A nanobody against a bacterial muconolactone isomerase domain-containing protein

The target was a muconolactone isomerase domain-containing protein from bacteria, with the sequence: MQLMIVGEHELGRWKEIREKVSRIFNQPPPGVRILHRYATLNGNLTFAIIEAEREEEVAKLMTELSAMSRYTVYPIYEVGEREQAEVVKEESFDSMHGPI

The starting nanobody, numbered sequentially along its chain, was: QVQLQESGGGLVQAGGSLRLSCAASGRTGIISTMGWFRQAPGKEREFVTAIATIGGSTNYADSVKGRFTISRDNAKNTAYLQMNSLKPEDTAVYYCAGTRYWSTTLAEDYAYWGQGTQVTVSS

In silico complex, binder last:
Amino acid sequence: MQLMIVGEHELGRWKEIREKVSRIFNQPPPGVRILHRYATLNGNLTFAIIEAEREEEVAKLMTELSAMSRYTVYPIYEVGEREQAEVVKEESFDSMHGPI
Amino acid sequence: QVQLQESGGGLVQAGGSLRLSCAASGRTGIISTMGWFRQAPGKEREFVTAIATIGGSTNYADSVKGRFTISRDNAKNTAYLQMNSLKPEDTAVYYCAGTRYWSTTLAEDYAYWGQGTQVTVSS
Repeated sequence: MQLMIVGEHELGRWKEIREKVSRIFNQPPPGVRILHRYATLNGNLTFAIIEAEREEEVAKLMTELSAMSRYTVYPIYEVGEREQAEVVKEESFDSMHGPI
Repeated sequence: QVQLQESGGGLVQAGGSLRLSCAASGRTGIISTMGWFRQAPGKEREFVTAIATIGGSTNYADSVKGRFTISRDNAKNTAYLQMNSLKPEDTAVYYCAGTRYWSTTLAEDYAYWGQGTQVTVSS
């Protein structure tokens, strides 16, 4: 399963925790793979895309992270080229009506 | 837009058991944790227990550990609170709550609240 982990950090909190958070992600639970990690320039939001075999291993990761800040977990899927092409066709049809 | 509805409250003798249910409806996909809080007359609302939707991680207040069990039915978007070995001190209005945050015990983090169900434990 693929998950998006979003961190919401109070002012200055990301600077305080980012090295500890990076150590956690450098040694993830077994069956957890870290695909991408991002932070906003001001550090108020962080994003991690992970792949996990089992939910219990996600819970181990999230327990450590949640001790330091506020985190939300979203199940996600990759939007593919075939799906993007279908969205474009639907938008072209719907653009005659407009969102306004 | 998430609605929470509690059920299962009532009057029970000390030492007895009661099971509360909390059904979530609406945009429930934004909920990462469901929990229970309680408020006795003249007291502040206090954390009882919570369960994370992913991984099933649980938290319990010290006062209820070993007596209360939280569980969740993912298909029904429903959390259950099994309350055993009830004491008069457990008398309160029990509120179901939901949050986007993973595994928090702070009431201020919970954005969605049920209306509450009364639990009364007589001696």

All structures and binding outcomes here rest on computational predictions of the interface, not on measurement.

Following Ser32Arg + Leu106Met + Asp109Asn, predicted binding was greatly reduced relative to the starting nanobody, which remained the template. Ser32 in CDR1 had grazed target Thr72 and Val73, Leu106 in CDR3 had grazed target Arg70, and Asp109 had formed a salt bridge with that arginine. The mutant could not be placed reliably. Losing the negative charge was a plausible cause, though the mutations were not separated.

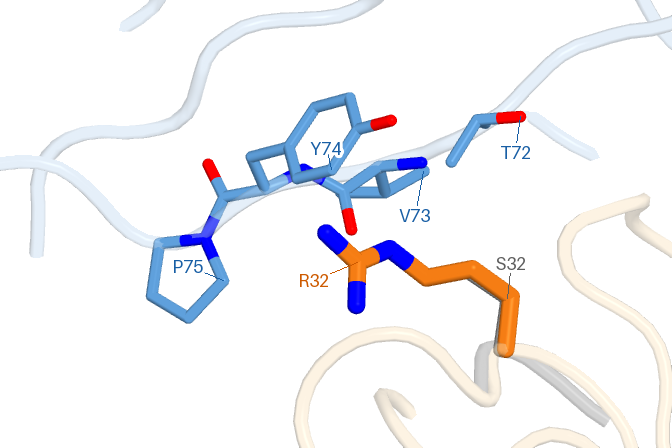
Ser32Arg overlaid on the template's pose near target Thr72, Val73 and Tyr74, with the old side chain gray, the new one orange and target residues blue. The close-ups each come from a single predicted structure, whose polar contacts are dashed; some don't hold up in repeat predictions, and the text doesn't count them.

Asp109Ala, compared with the template, was predicted to bind far worse. Alanine had neither the charge to pair with target Arg70 nor as much surface to rest against it, and no dependable pose emerged. This isolated change suggested that the CDR3 aspartate was an anchor.

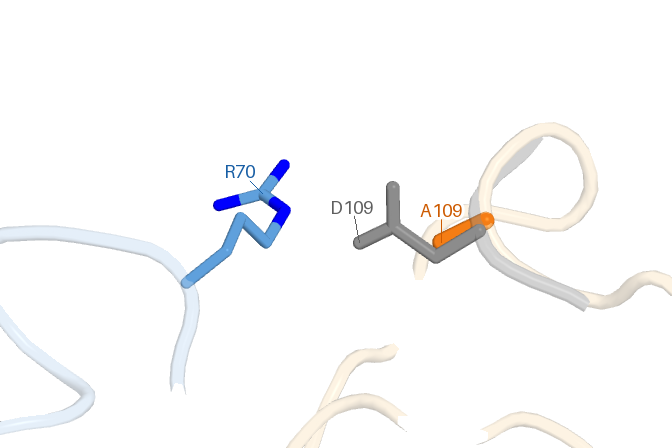
Asp109Ala overlaid on the template's pose beside target Arg70.

What Gly55Arg + Arg100Lys + Tyr101Glu did to modelled binding was weaken it severely. The backbone of Gly55 in CDR2 had hydrogen-bonded to target Glu55. In CDR3, Arg100 had formed a salt bridge with target Glu8, while Tyr101 had hydrogen-bonded to Glu8 and lain against it and Arg70. The mutant's position was uncertain, and a glutamate placed beside Glu8 may have been repelled.

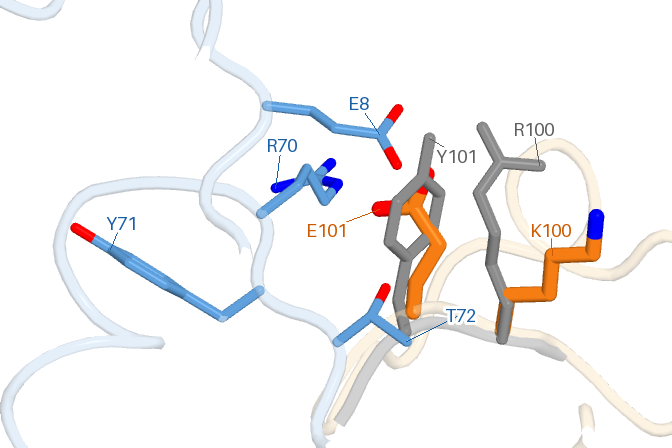
Tyr101Glu and Arg100Lys overlaid on the template's pose near target Glu8, Arg70 and Thr72.

With Ile54Asn, binding was expected to be much poorer. Ile54 in CDR2 had nestled against Glu55 and Val58 of a target helix and Val73 of a target strand. Asparagine is similar in size but polar, and the mutant found no convincing pose. The valines probably offered an amide nothing to replace its hydrogen bonds with water.

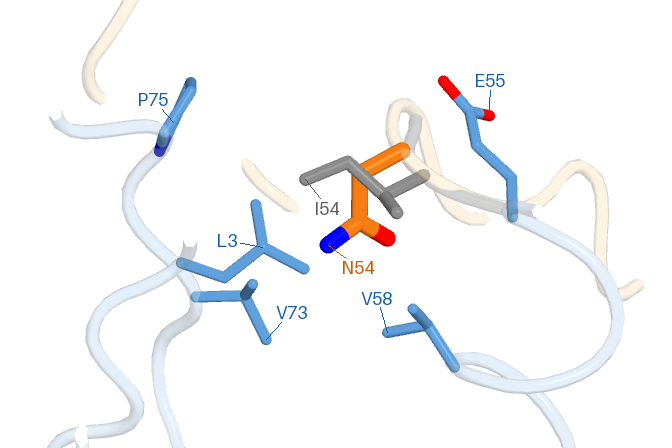
Ile54Asn overlaid on the template's pose among target Glu55, Val58 and Val73.

The computed outcome of Ser32Asn + Arg100Lys + Thr104Ser was a large stabilization of the complex, and this mutant became the template. Where serine had only brushed target Thr72 and Val73, Asn32 packed against them and hydrogen-bonded to the Val73 backbone. Lys100 kept the salt bridge with target Glu8 and the backbone hydrogen bond to Thr72, and neither residue at CDR3 position 104 made lasting contact. An amide reaching the strand's backbone was the most visible explanation, although its contribution was not isolated.

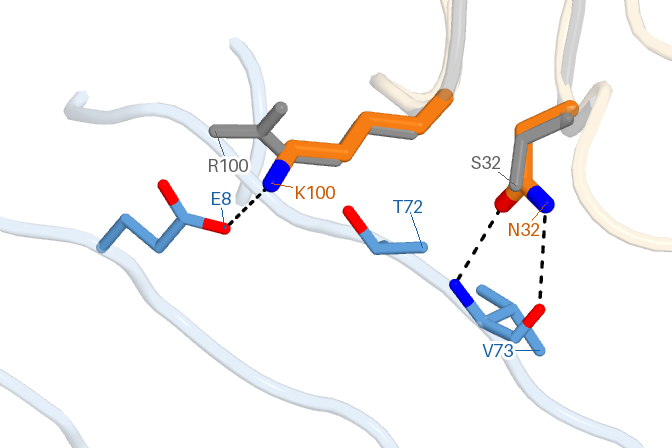
Arg100Lys and Ser32Asn with target Glu8, Thr72 and Val73.

When Tyr101Gln was entered, predicted affinity worsened sharply. Glutamine could in principle hydrogen-bond to target Glu8, but it lacked the flat ring that had rested on Glu8 and Arg70, and the mutant could not be positioned with confidence. Hydrogen-bonding capacity alone appeared insufficient here.

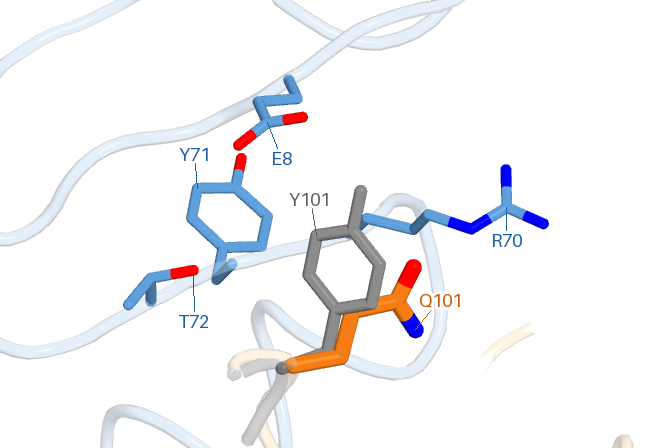
Tyr101Gln overlaid on the template's pose near target Glu8 and Arg70.

Following Gly55Met + Tyr101His, modelled binding was greatly reduced. No reliable pose was obtained. Methionine added bulk where the glycine backbone had approached target Glu55, and histidine offered Glu8 and Arg70 a smaller, more polar ring. Either change could have been responsible.

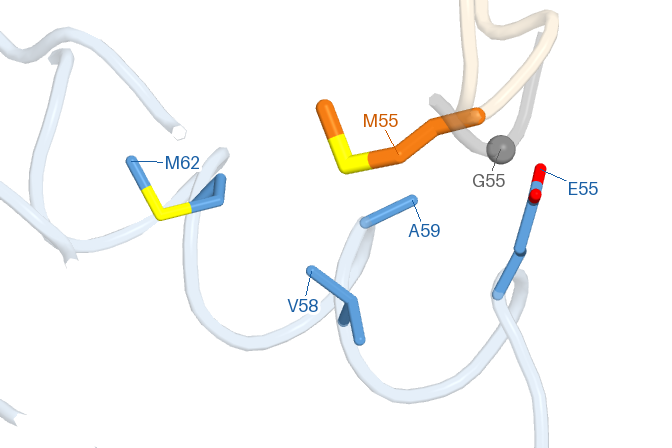
Gly55Met overlaid on the template's pose near target Glu55, Val58, Ala59 and Met62.

Ser57Ile, set against the template, was predicted to bind better and was carried forward. Ser57 in CDR2 had made only glancing contact with Ala59 and Thr63 on the target helix, whereas isoleucine packed against Ala59. A branched hydrocarbon probably covered the alanine's methyl group better than a small hydroxyl-bearing side chain could.

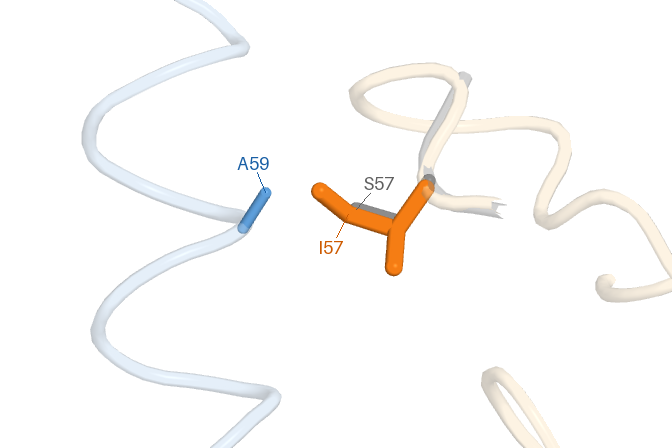
Ser57Ile beside target Ala59, with the earlier binder overlaid on the new pose.

What Lys100Ile did to predicted binding was weaken it. The backbone hydrogen bond to target Thr72 survived, but the salt bridge with Glu8 vanished and the nanobody shifted. Since both arginine and lysine had made that bridge, positive charge seemed to be the useful property at this position.

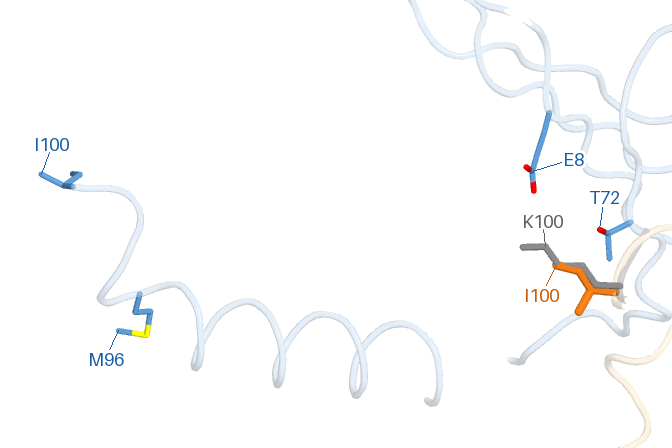
Binder mutation Lys100Ile with target Glu8, Thr72 and Met96.

With Arg27Lys + Ile30Leu + Tyr101Phe, binding was expected to be comparable, and the template was retained. In CDR1, Lys27 gave up the arginine's contact with target Ser95, while position 30 had no persistent contact before or after. Phe101 lost the hydrogen bond to target Glu8 but still lay against Glu8 and Arg70. Taken with the glutamine mutant, this suggested that the ring mattered more than its hydroxyl.

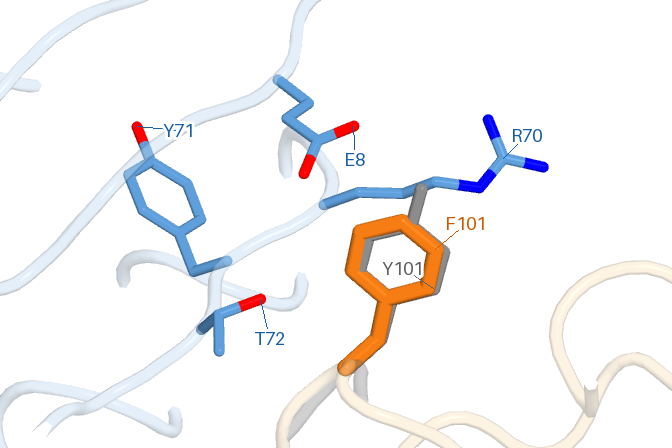
Tyr101Phe with target Glu8 and Arg70.

The computed outcome of Ile30Phe + Tyr101His + Ala111His was a large destabilization of the complex. Phe30 just reached target Tyr74, and position 111 in CDR3 remained without steady contact. In a shifted pose, His101 rested on target Arg70 but lost both the packing and the hydrogen bond with Glu8. Histidine thus seemed a poorer substitute than phenylalanine, although each had come with other mutations.

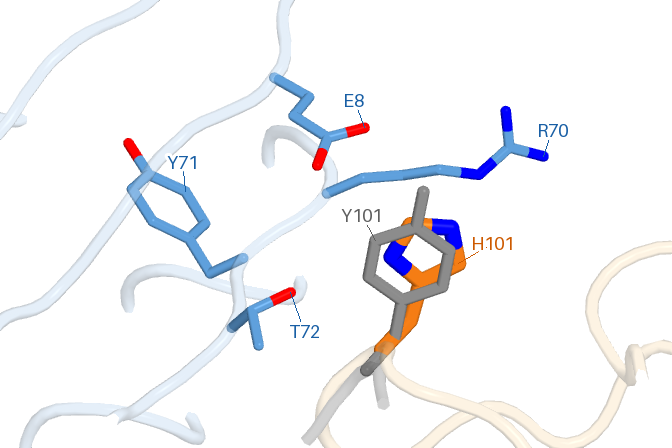
Tyr101His with target Glu8 and Arg70.

When Arg27Gly + Asp109Tyr was entered, predicted affinity worsened. Gly27 lost the contact with target Ser95, and Tyr109 lay against target Arg70 without a salt bridge as the pose moved. The Ser95 contact had been lost before at no evident cost, making the missing charge the likelier cause.

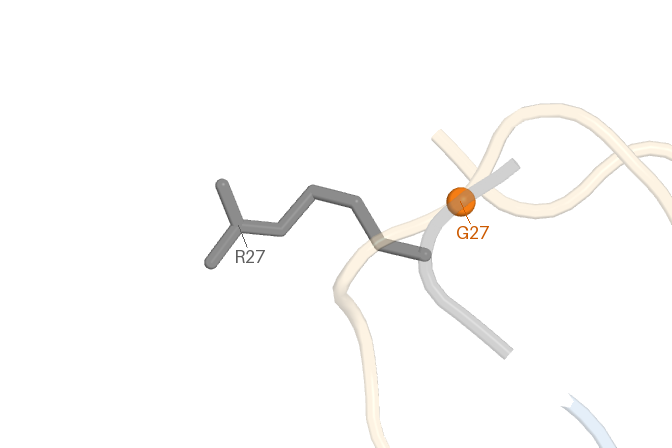
Arg27Gly with the earlier binder overlaid on the new pose and no target residue near enough to draw.

Following Asn32Leu + Lys100Arg + Asp109Glu, modelled binding was greatly reduced. Leu32 packed on target Thr72 and Val73 but could not hydrogen-bond to the strand, while Arg100 preserved the lysine's interactions. Glu109 touched target Arg70 yet formed no salt bridge, so charge alone did not guarantee pairing. The pose shifted, and binder Trp102 traded packing on target Thr63 for a hydrogen bond. The polar interactions lost at positions 32 and 109 may both have contributed.

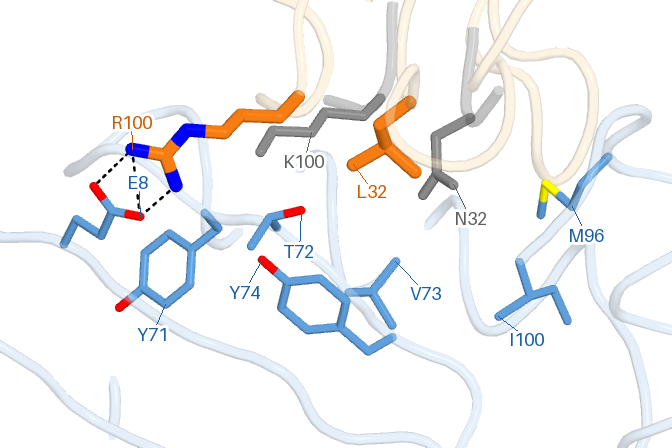
Lys100Arg and Asn32Leu with target Glu8, Thr72 and Val73.

Ile54Phe + Trp102Asp + Asp109Glu, compared with the template, was predicted to bind far worse. Trp102 in CDR3 had covered Ala59, Met62 and Thr63 of the target helix, with hydrogen bonds through backbone to Ser66 and to the main chain of Tyr71. Aspartate put a small, charged group on this largely nonpolar patch. With the Ile54 site and the Arg70 partner also altered, the lack of a credible pose could not be assigned to one mutation.

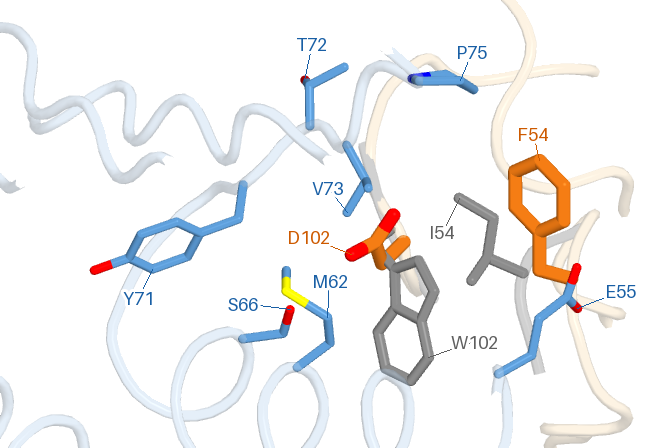
Trp102Asp and Ile54Phe overlaid on the template's pose near target Glu55, Met62, Ser66, Tyr71 and Val73.

What Arg27Lys + Trp102Val + Tyr112Arg did to predicted binding was weaken it. Val102 kept the main-chain hydrogen bond with target Tyr71 and touched Met62, but lost Ala59, Thr63 and Ser66. Lys27 left target Ser95, and Arg112 in CDR3 lost the tyrosine's faint contact with target Ile100. As the pose shifted, binder Arg72 paired with target Glu55, and Lys100 replaced Asn32 in packing on target Thr72. These gains apparently did not make up for the losses, of which the broad indole surface seemed the largest.

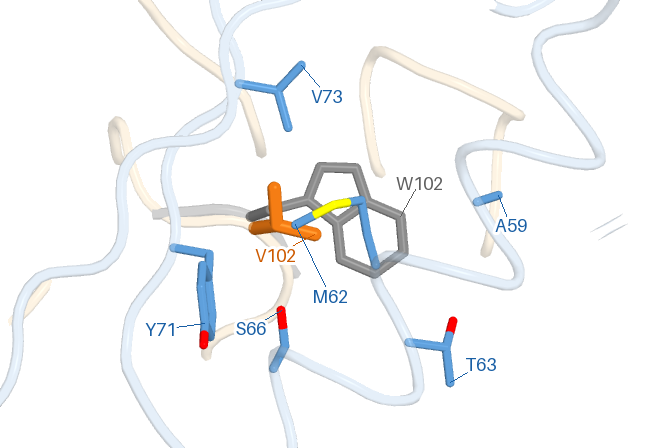
Trp102Val with target Ala59, Met62, Thr63, Ser66 and Tyr71.

With Asp109Tyr alone, binding was expected to be much poorer. Tyrosine again rested on target Arg70 in a displaced pose, without a salt bridge, indicating that an aromatic ring could not stand in for the carboxylate. The contacts did not explain why the penalty had been milder alongside Arg27Gly.

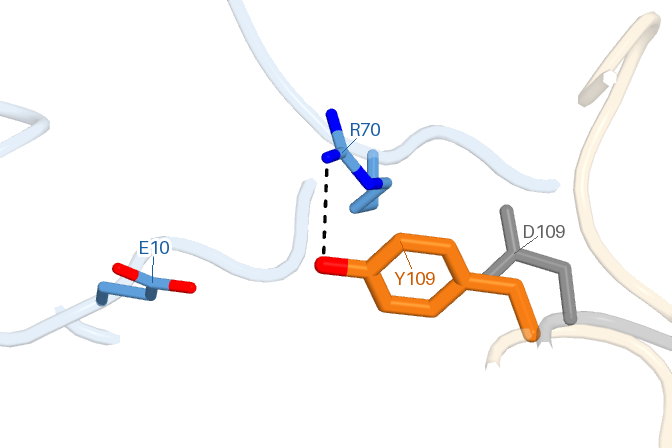
Asp109Tyr with target Glu10 and Arg70.

The computed outcome of Ile54Phe + Gly55Ser was a large destabilization of the complex. No trustworthy pose emerged. Phenylalanine was nonpolar but may have been too bulky for the site formed by target Glu55, Val58 and Val73. Serine may also have disturbed the backbone's hydrogen bond to Glu55, since glycine permits loop conformations that other residues resist.

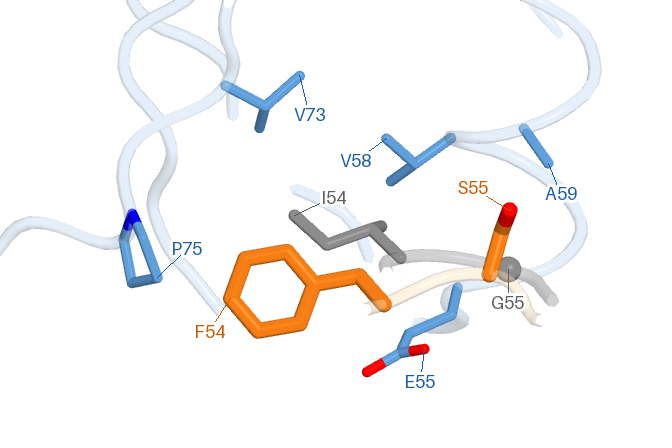
Ile54Phe and Gly55Ser overlaid on the template's pose near target Glu55, Val58 and Val73.

When Ile31Leu + Ser103Gly was entered, predicted affinity improved, and this mutant became the template. Neither position 31 in CDR1 nor 103 in CDR3 held a lasting target contact before or after, so direct contacts did not explain the gain. The pose shifted, and the mutations may have let the loops settle differently around their neighbors Asn32 and Trp102.

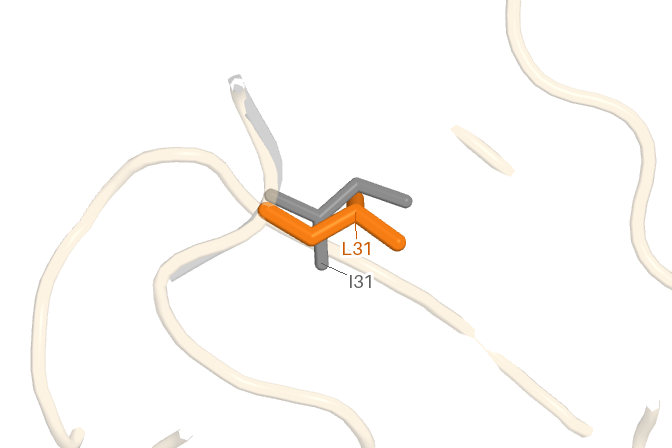
Ile31Leu, with no target residue near enough to draw.

Following Tyr101Asp, modelled binding was greatly reduced. The mutant could not be placed reliably. Aspartate removed the ring that had spanned target Glu8 and Arg70, and presumably brought a like charge close to Glu8.

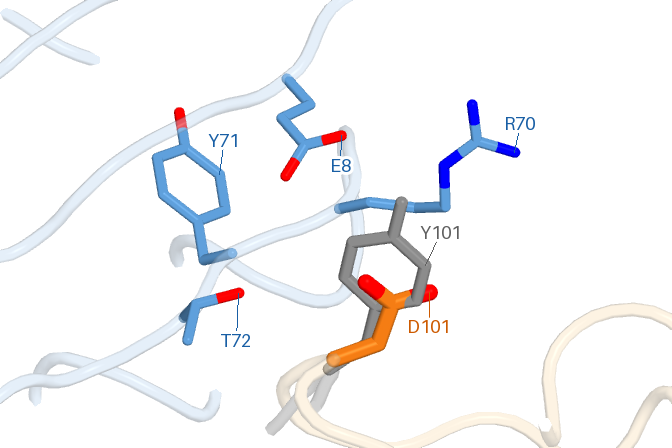
Tyr101Asp overlaid on the template's pose near target Glu8 and Arg70.

The best design overall carried Ile31Leu + Ser32Asn + Ser57Ile + Arg100Lys + Ser103Gly + Thr104Ser. It was predicted to bind far better than the starting nanobody, with a confidently modelled interface in which Ile30 also packed against target Tyr74. Its sequence was: QVQLQESGGGLVQAGGSLRLSCAASGRTGILNTMGWFRQAPGKEREFVTAIATIGGITNYADSVKGRFTISRDNAKNTAYLQMNSLKPEDTAVYYCAGTKYWGSTLAEDYAYWGQGTQVTVSS

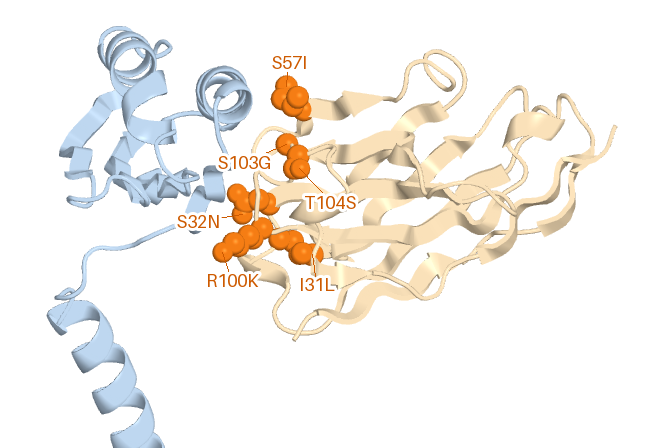
The whole final complex, with the target pale blue, the binder pale orange and side chains that differ from the start as orange spheres.

On the target's strands, the predictions favored a binder that matched charges and engaged the backbone. That meant aspartate at 109 for target Arg70, a positive residue at 100 for target Glu8, and tyrosine at 101 lying across both, with phenylalanine apparently tolerated. Asparagine at 32, bonded to the backbone of target Val73, and lysine at 100 arrived together in the mutant with the largest predicted gain.

On the helical side, the predictions favored nonpolar side chains of fitting size: isoleucine at 54 against target Val58 and Val73, isoleucine at 57 over Ala59, and tryptophan at 102 across Ala59, Met62 and Thr63. Glycine at 55 kept a backbone hydrogen bond to target Glu55.

The predictions disfavored a polar residue at 54, loss of the charge at 100 or 109, and acidic or amide side chains at 101. Mutants with phenylalanine at 54, any tested side chain at 55, histidine at 101, a smaller residue at 102 or glutamate at 109 also fared poorly, although those changes were made only in combination.